# Nanobody substitutions against ribosomal protein bS20

The target is small ribosomal subunit protein bS20 from an Omnitrophica bacterium.

Target sequence: MPIKKSALKRMRSDKVRHQSNLSIKNDIKTRVKNLKGLILEKKADQARSALRDVISRLNKAAQKRVMHKNKASRTISRLTKAVSKSGTA

Starting nanobody, numbered sequentially along the chain: QVQLQESGGGLVQAGGSLRLSCAASRSDIIIDVWNWYRQPPGMQRELVATIIREGLLLYADSVKGRFTISRDRARNTVYLQMNSLKPEDTGVYYCNAILRERGSDPMGMYWGQGTQVTVSS

The two are predicted to dock like this:
């Protein structure tokens, strides 16, 4: 059954959105891994700067519904506690 | 279940000061993270300041030294003291709260409706 021109346009738009969402998720995963490394290395100033960026990206991803808000909230809460603990040593 | 209400916005001359407040509708909840965001005209929301329950404070470079975030734990209220205001600080300011994780899940993430801040030159 041939695909109507409007259906084909929607299919292309869905593919672009899916790939953009995957890119956002992968970028966040990479930044979270980097932040965890900075915490382990006790690089407090760098960890605080990275944490601010991670909070911003997680909130944005939740607002765009790329990520469920509860997962974003849980991740933010856990990472902020980890940075706070490492900064008190 | 939780509502956040900002207040304290308005019109102010460059160099002036404003104090924003954001109150949670309930005092029986624990908020782990308070954020202030702003949305300048025609731009995306940007994170301005963060206060974590354990005391850590984070600021955007553009507001360091001019803005101070603080909280009243008893009233579940966050404040943003904004000094030495500039026209580029103009925008809608939103508070955002991350409620305490219990077990594996936080209770949620909440946003206020925003308060307008306009800085005239």

All structures and binding outcomes here come from computation, and none has been measured.

Candidate 1. M109N replaces a CDR3 methionine that lies against the target's Asn59, Ala62, Ala72 and Ser73. Predicted affinity decreases relative to the starting design, which remains the reference. The variant has no reliable modelled pose. Asparagine is shorter and more polar, so it probably covers this alanine-lined patch less well.

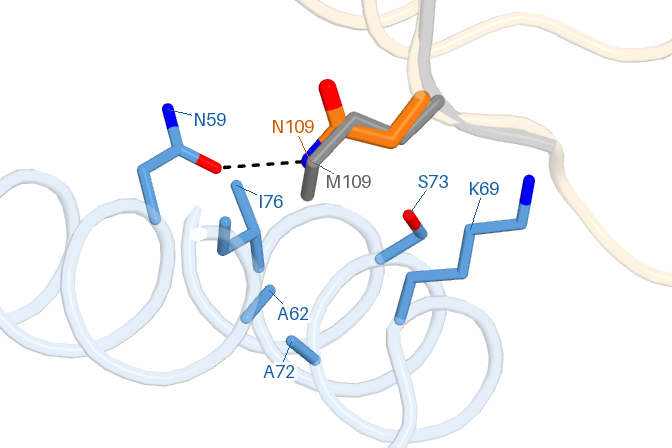
M109N near target Asn59, Ala62, Ala72 and Ser73, with the old side chain gray, the new one orange and target residues blue. Here and below, any dashes link polar atoms that lie close in one sampled model; a bond that most other predictions lack is treated as absent in the text.

Candidate 2. S104N alters a CDR3 serine that makes no consistent contact with the target. The ranking is essentially unchanged, and the reference is kept. Asparagine makes no lasting contact either, which may explain the tolerance, although binder Asp32 loses its salt bridge to target Lys81.

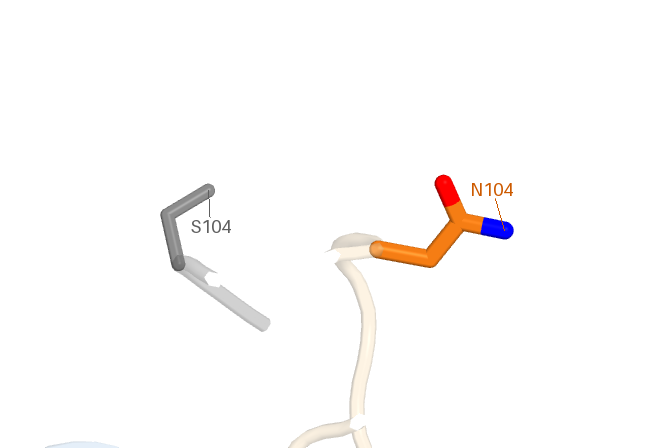
S104N, with the old binder overlaid on the new pose and no target residue near enough to draw.

Candidate 3. L56D puts an acid in place of a CDR2 leucine that rests on target Arg48. The candidate ranks far lower, and its placement is uncertain. Aspartate might pair with arginine in principle, but leucine's nonpolar contact appears to matter more.

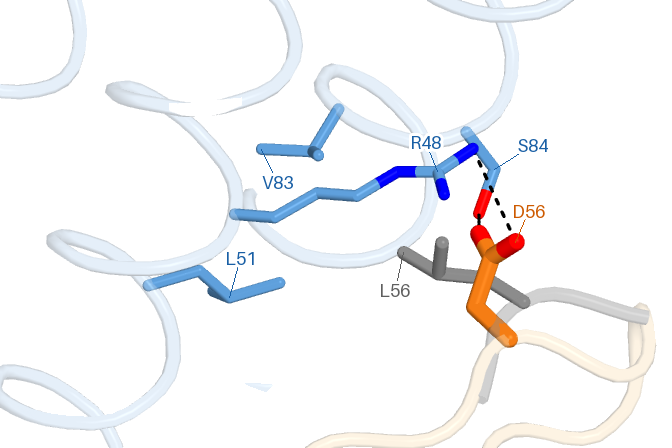
L56D beside target Arg48, Leu51, Val83 and Ser84.

Candidate 4. L58Q changes the CDR2 leucine that nestles against the target's Arg48, Leu51 and Arg52. Predicted affinity decreases sharply, and no dependable pose emerges. A leucine and the hydrocarbon stems of arginines can form a greasy surface, which an amide would suit poorly.

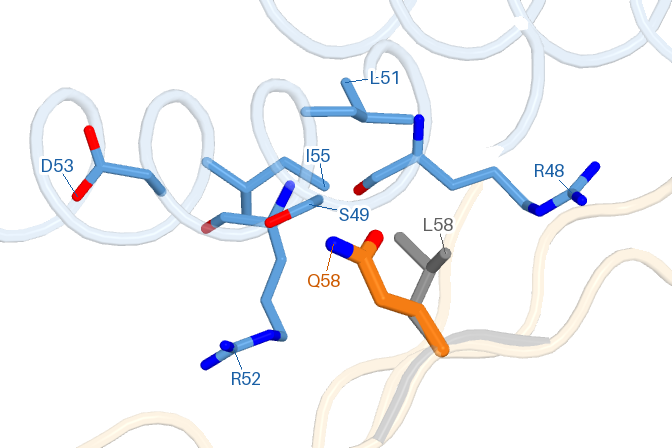
L58Q overlaid on the earlier design's pose, near target Arg48, Leu51 and Arg52.

Candidate 5. L58F offers an aromatic ring where leucine meets the same target residues. It ranks far below the reference, with the binding geometry unresolved. Hydrophobicity alone seems insufficient, and the larger, flat ring may not fit.

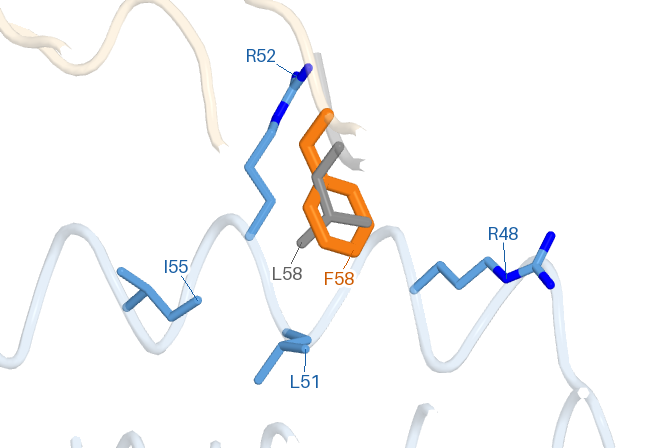
L58F among target Arg48, Leu51, Arg52 and Ile55.

Candidate 6. D32E/G108S lengthens a CDR1 aspartate that hydrogen-bonds to target Ser77 and forms a salt bridge with Lys81, and replaces a CDR3 glycine that grazes target Asn70 and Ser73. Predicted affinity decreases. Glu32 keeps the salt bridge but loses the hydrogen bond, while Ser108 stays peripheral. Among other shifts, binder Val33 leaves target Thr80 and binder Asn96 loses its hydrogen bond to target Asn59, although binder Asp61 gains a salt bridge to target Arg52. The interface seems to readjust unfavorably, but neither substitution can be singled out.

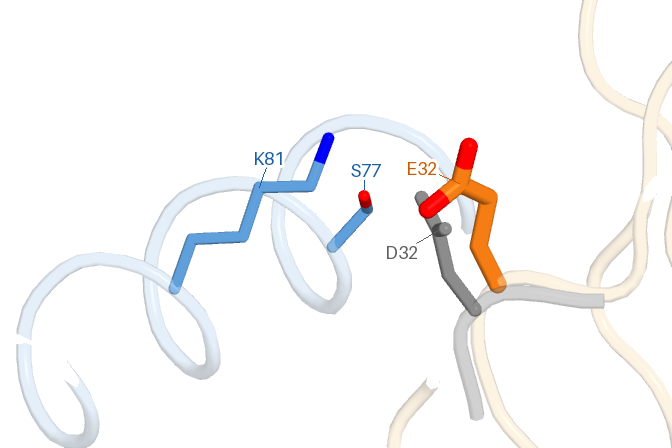
D32E next to target Ser77 and Lys81.

Candidate 7. L58D/I98Y replaces both the leucine on the target's Arg48, Leu51 and Arg52 and a CDR3 isoleucine lying on target Ser73 and Ile76. The pair ranks much lower and cannot be placed with confidence. Charge in the first nonpolar contact or bulk in the second could be responsible.

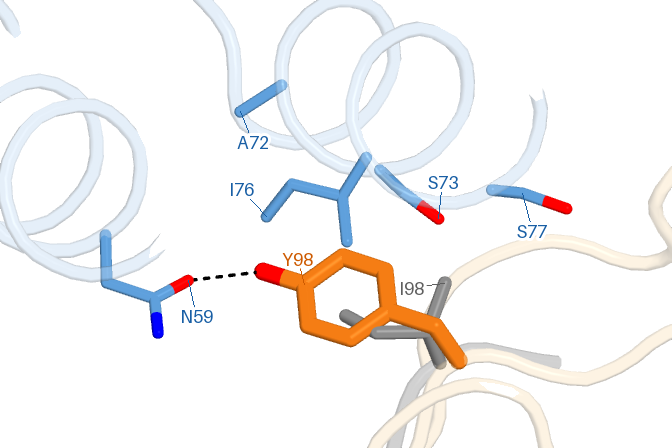
I98Y near target Asn59, Ser73, Ile76 and Ser77.

Candidate 8. I98W alone exchanges the isoleucine on target Ser73 and Ile76 for tryptophan. The result is a decrease in predicted affinity, with no trustworthy pose. The indole may be too large for the space against this helix.

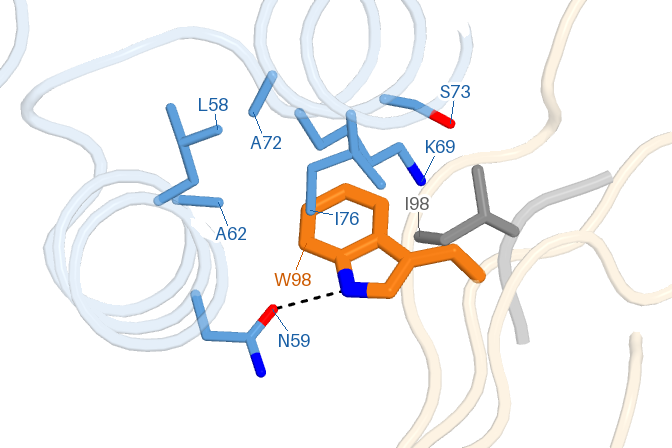
I98W near target Asn59, Ala72, Ser73 and Ile76.

Candidate 9. I98Q/E101Y makes that isoleucine a glutamine and removes a CDR3 glutamate that forms a salt bridge with target Arg78. This candidate ranks far lower, and its position on the target is unsettled. Losing the charge pair is a plausible cause, though the two effects cannot be separated.

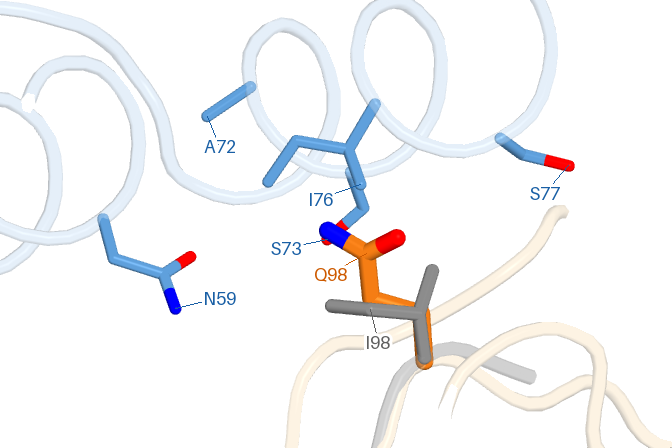
I98Q overlaid on the earlier design's pose, near target Asn59, Ser73 and Ile76.

Candidate 10. L56Q substitutes a neutral amide for the leucine on target Arg48. A large decrease in predicted affinity follows, without a well-defined complex. Since aspartate and glutamine both fare badly, the likely problem is the loss of nonpolar surface, regardless of charge.

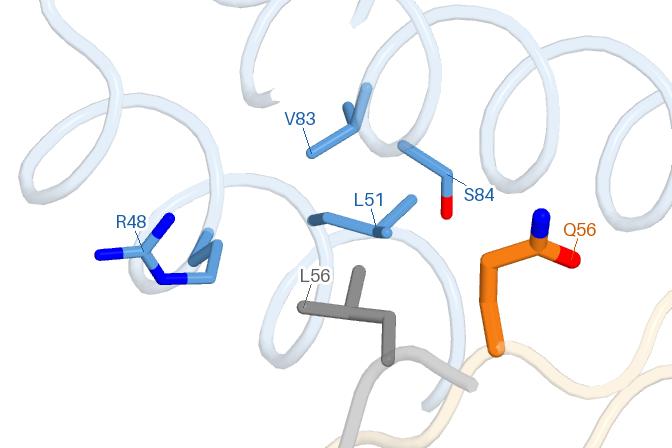
L56Q beside target Arg48, Leu51, Val83 and Ser84.

Candidate 11. V33H/D105T changes a CDR1 valine that touches target Thr80 and a CDR3 aspartate with no persistent target contact. The variant ranks well below the reference and has no clear pose. Histidine may crowd a site suited to compact valine, but an effect of Thr105 on the loop cannot be excluded.

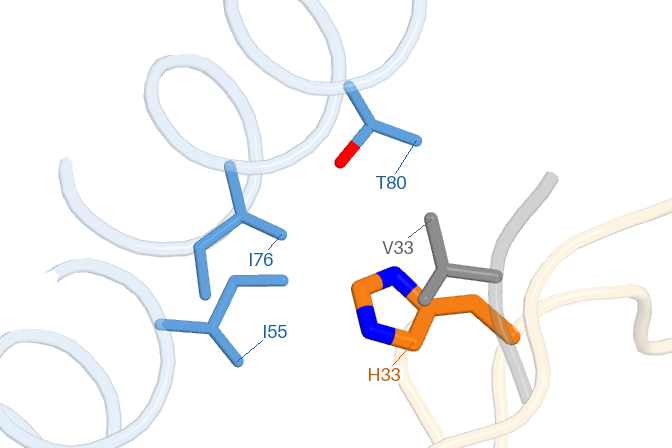
V33H near target Ile55, Ile76 and Thr80.

Candidate 12. L58E introduces glutamate where leucine contacts the target's Arg48, Leu51 and Arg52. Predicted affinity decreases steeply, and the modelled arrangement is unreliable. Any attraction to the arginines apparently fails to make up for the lost hydrophobic packing.

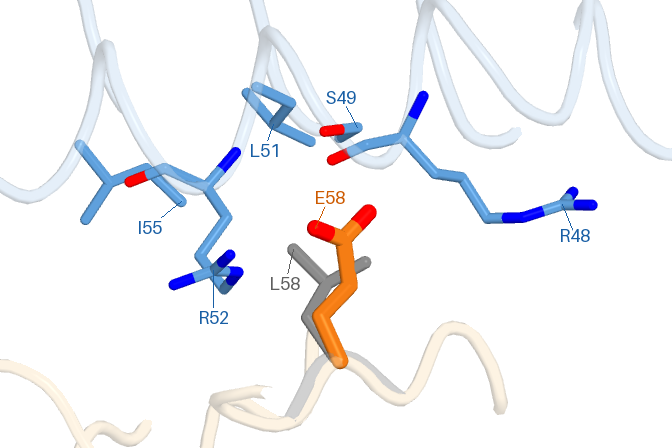
L58E overlaid on the earlier design's pose, near target Arg48, Leu51 and Arg52.

Candidate 13. I98Q/G103D replaces the isoleucine on target Ser73 and Ile76, along with a CDR3 glycine that has no regular contact. It ranks far lower, with no convincing pose. Glycine permits backbone shapes that other residues resist, so its loss could distort the loop, but the glutamine's share is unknown.

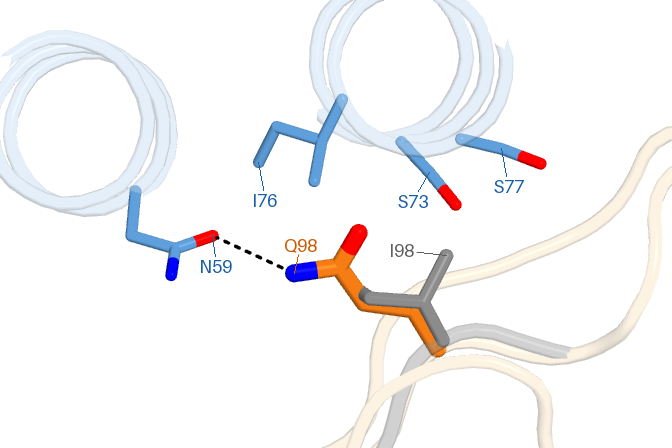
I98Q near target Asn59, Ser73, Ile76 and Ser77.

Candidate 14. L58Y places tyrosine at the leucine's site on target Arg48, Leu51 and Arg52. Predicted affinity decreases greatly, and the pose is indeterminate. Aromatic, amide and acidic replacements have all ranked far lower, suggesting that both leucine's shape and its nonpolar character count. The starting design is still the reference.

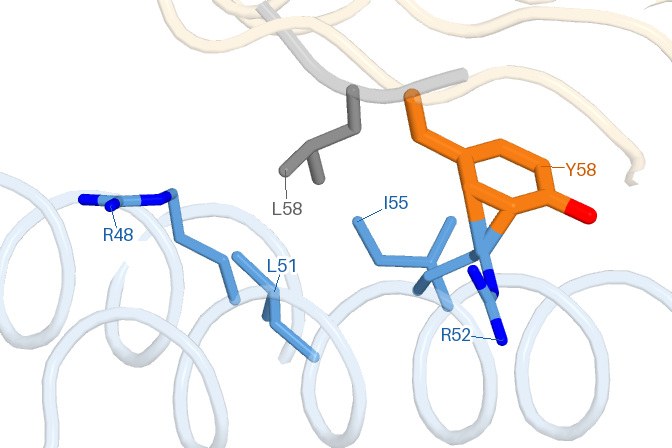
L58Y among target Arg48, Leu51, Arg52 and Ile55.

Candidate 15. I98Q/P106D changes the isoleucine on target Ser73 and Ile76 and a CDR3 proline that only brushes target Asn70. Predicted affinity increases, and this becomes the reference, with both substitutions carried forward. Gln98 preserves the packing and adds a hydrogen bond to target Asn59, while Asp106 has no stable contact. Binder Val33 now reaches target Ile76, the backbone of binder Gly108 hydrogen-bonds to target Ser73, and binder Arg100 is no longer close to the like-charged target Lys81. Removing proline may let CDR3 settle differently, and an acid may suit this basic target. Yet Gln98 also appears in candidates 9 and 13, which rank far lower, and neither substitution is tested alone, so the gain belongs to the pair.

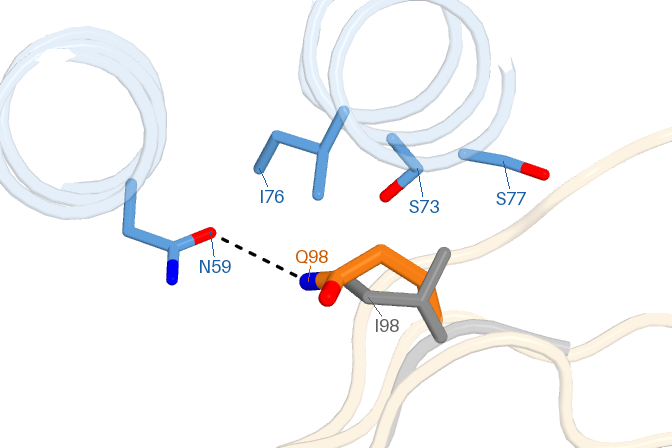
I98Q with target Asn59, Ser73, Ile76 and Ser77.

Candidate 16. V33A/I52P shortens the valine on target Ile76 and Thr80 and replaces a CDR2 isoleucine that also touches Thr80. Against the new reference it ranks far lower, and no credible pose is found. Alanine offers less packing surface and proline may disturb the CDR2 backbone, so either could be the cause.

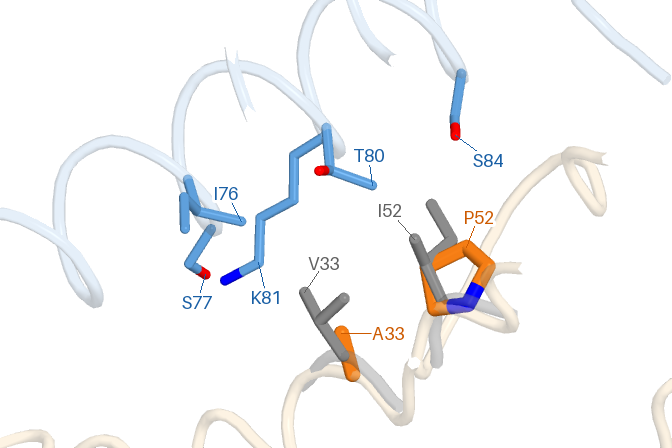
V33A/I52P near target Ile76, Thr80, Lys81 and Ser84.

Candidate 17. D32N neutralizes the aspartate that contacts and hydrogen-bonds to target Ser77 and pairs with Lys81. Predicted affinity decreases by a wide margin, leaving the pose in doubt. Asparagine has nearly the same shape, which points to the negative charge as important.

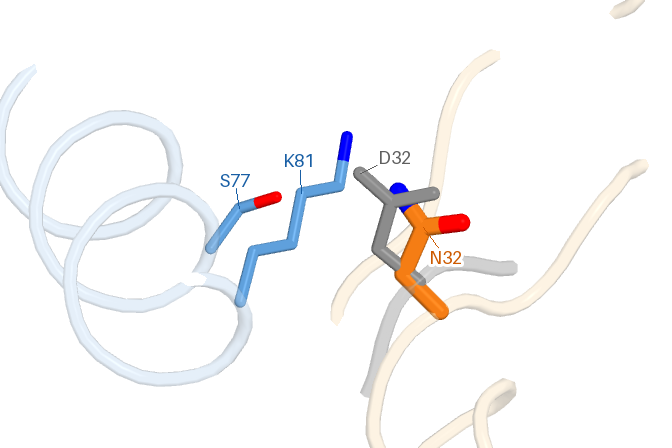
D32N next to target Ser77 and Lys81.

Candidate 18. I52T puts a smaller, hydroxyl-bearing side chain in place of the isoleucine on target Thr80. The candidate ranks higher and becomes the reference. Thr52 maintains that contact and binder Glu54 now lies against target Ser84, although binder Gln98 loses its hydrogen bond to target Asn59. Threonine retains isoleucine's branching with less bulk, perhaps letting CDR2 sit closer to the helix.

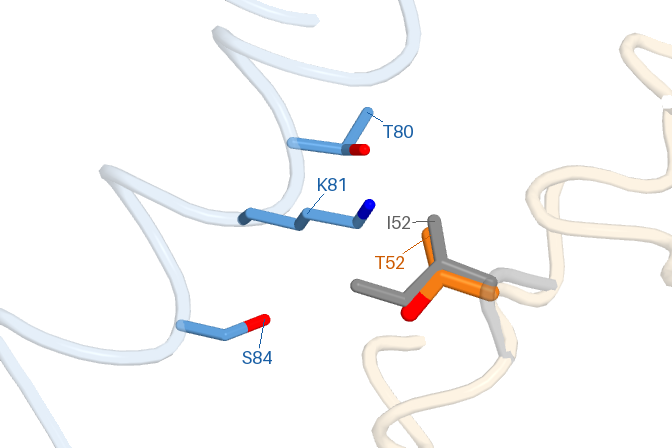
I52T near target Thr80, Lys81 and Ser84.

The best design is candidate 18, carrying I52T/I98Q/P106D. It ranks far higher than the starting nanobody, and its interface is predicted with confidence.

Final sequence: QVQLQESGGGLVQAGGSLRLSCAASRSDIIIDVWNWYRQPPGMQRELVATITREGLLLYADSVKGRFTISRDRARNTVYLQMNSLKPEDTGVYYCNAQLRERGSDDMGMYWGQGTQVTVSS

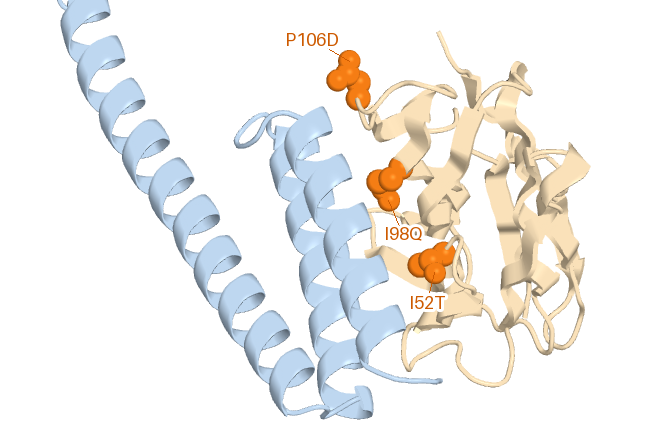
The whole final complex, with the target pale blue, the binder pale orange and side chains that differ from the start as orange spheres.

On this helical, basic target, the predictions favor closely fitted nonpolar side chains with a well-placed acid. The binder is best served by Leu58 against target Arg48, Leu51 and Arg52, by Leu56, which finally rests on target Val83, and by Met109 across the patch around target Ala62 and Ala72. Position 32 favors aspartate, which engages both Ser77 and Lys81 of the target. Near target Thr80, compact branched residues do well: threonine at 52 and, on less direct evidence, valine at 33. Position 98, on target Ser73 and Ile76, suits a medium-sized side chain, with glutamine favored only alongside Asp106. The framework's Tyr37, Gln44, Leu47 and Trp111 also contact the target, between Arg52 and Gln63, but are never varied.

The predictions disfavor polar replacements at binder positions 56, 58 and 109, aromatic rings at 58 and 98, and loss of the charge at 32. An arginine on the target is not sufficient reason to put an acid where a leucine already fits.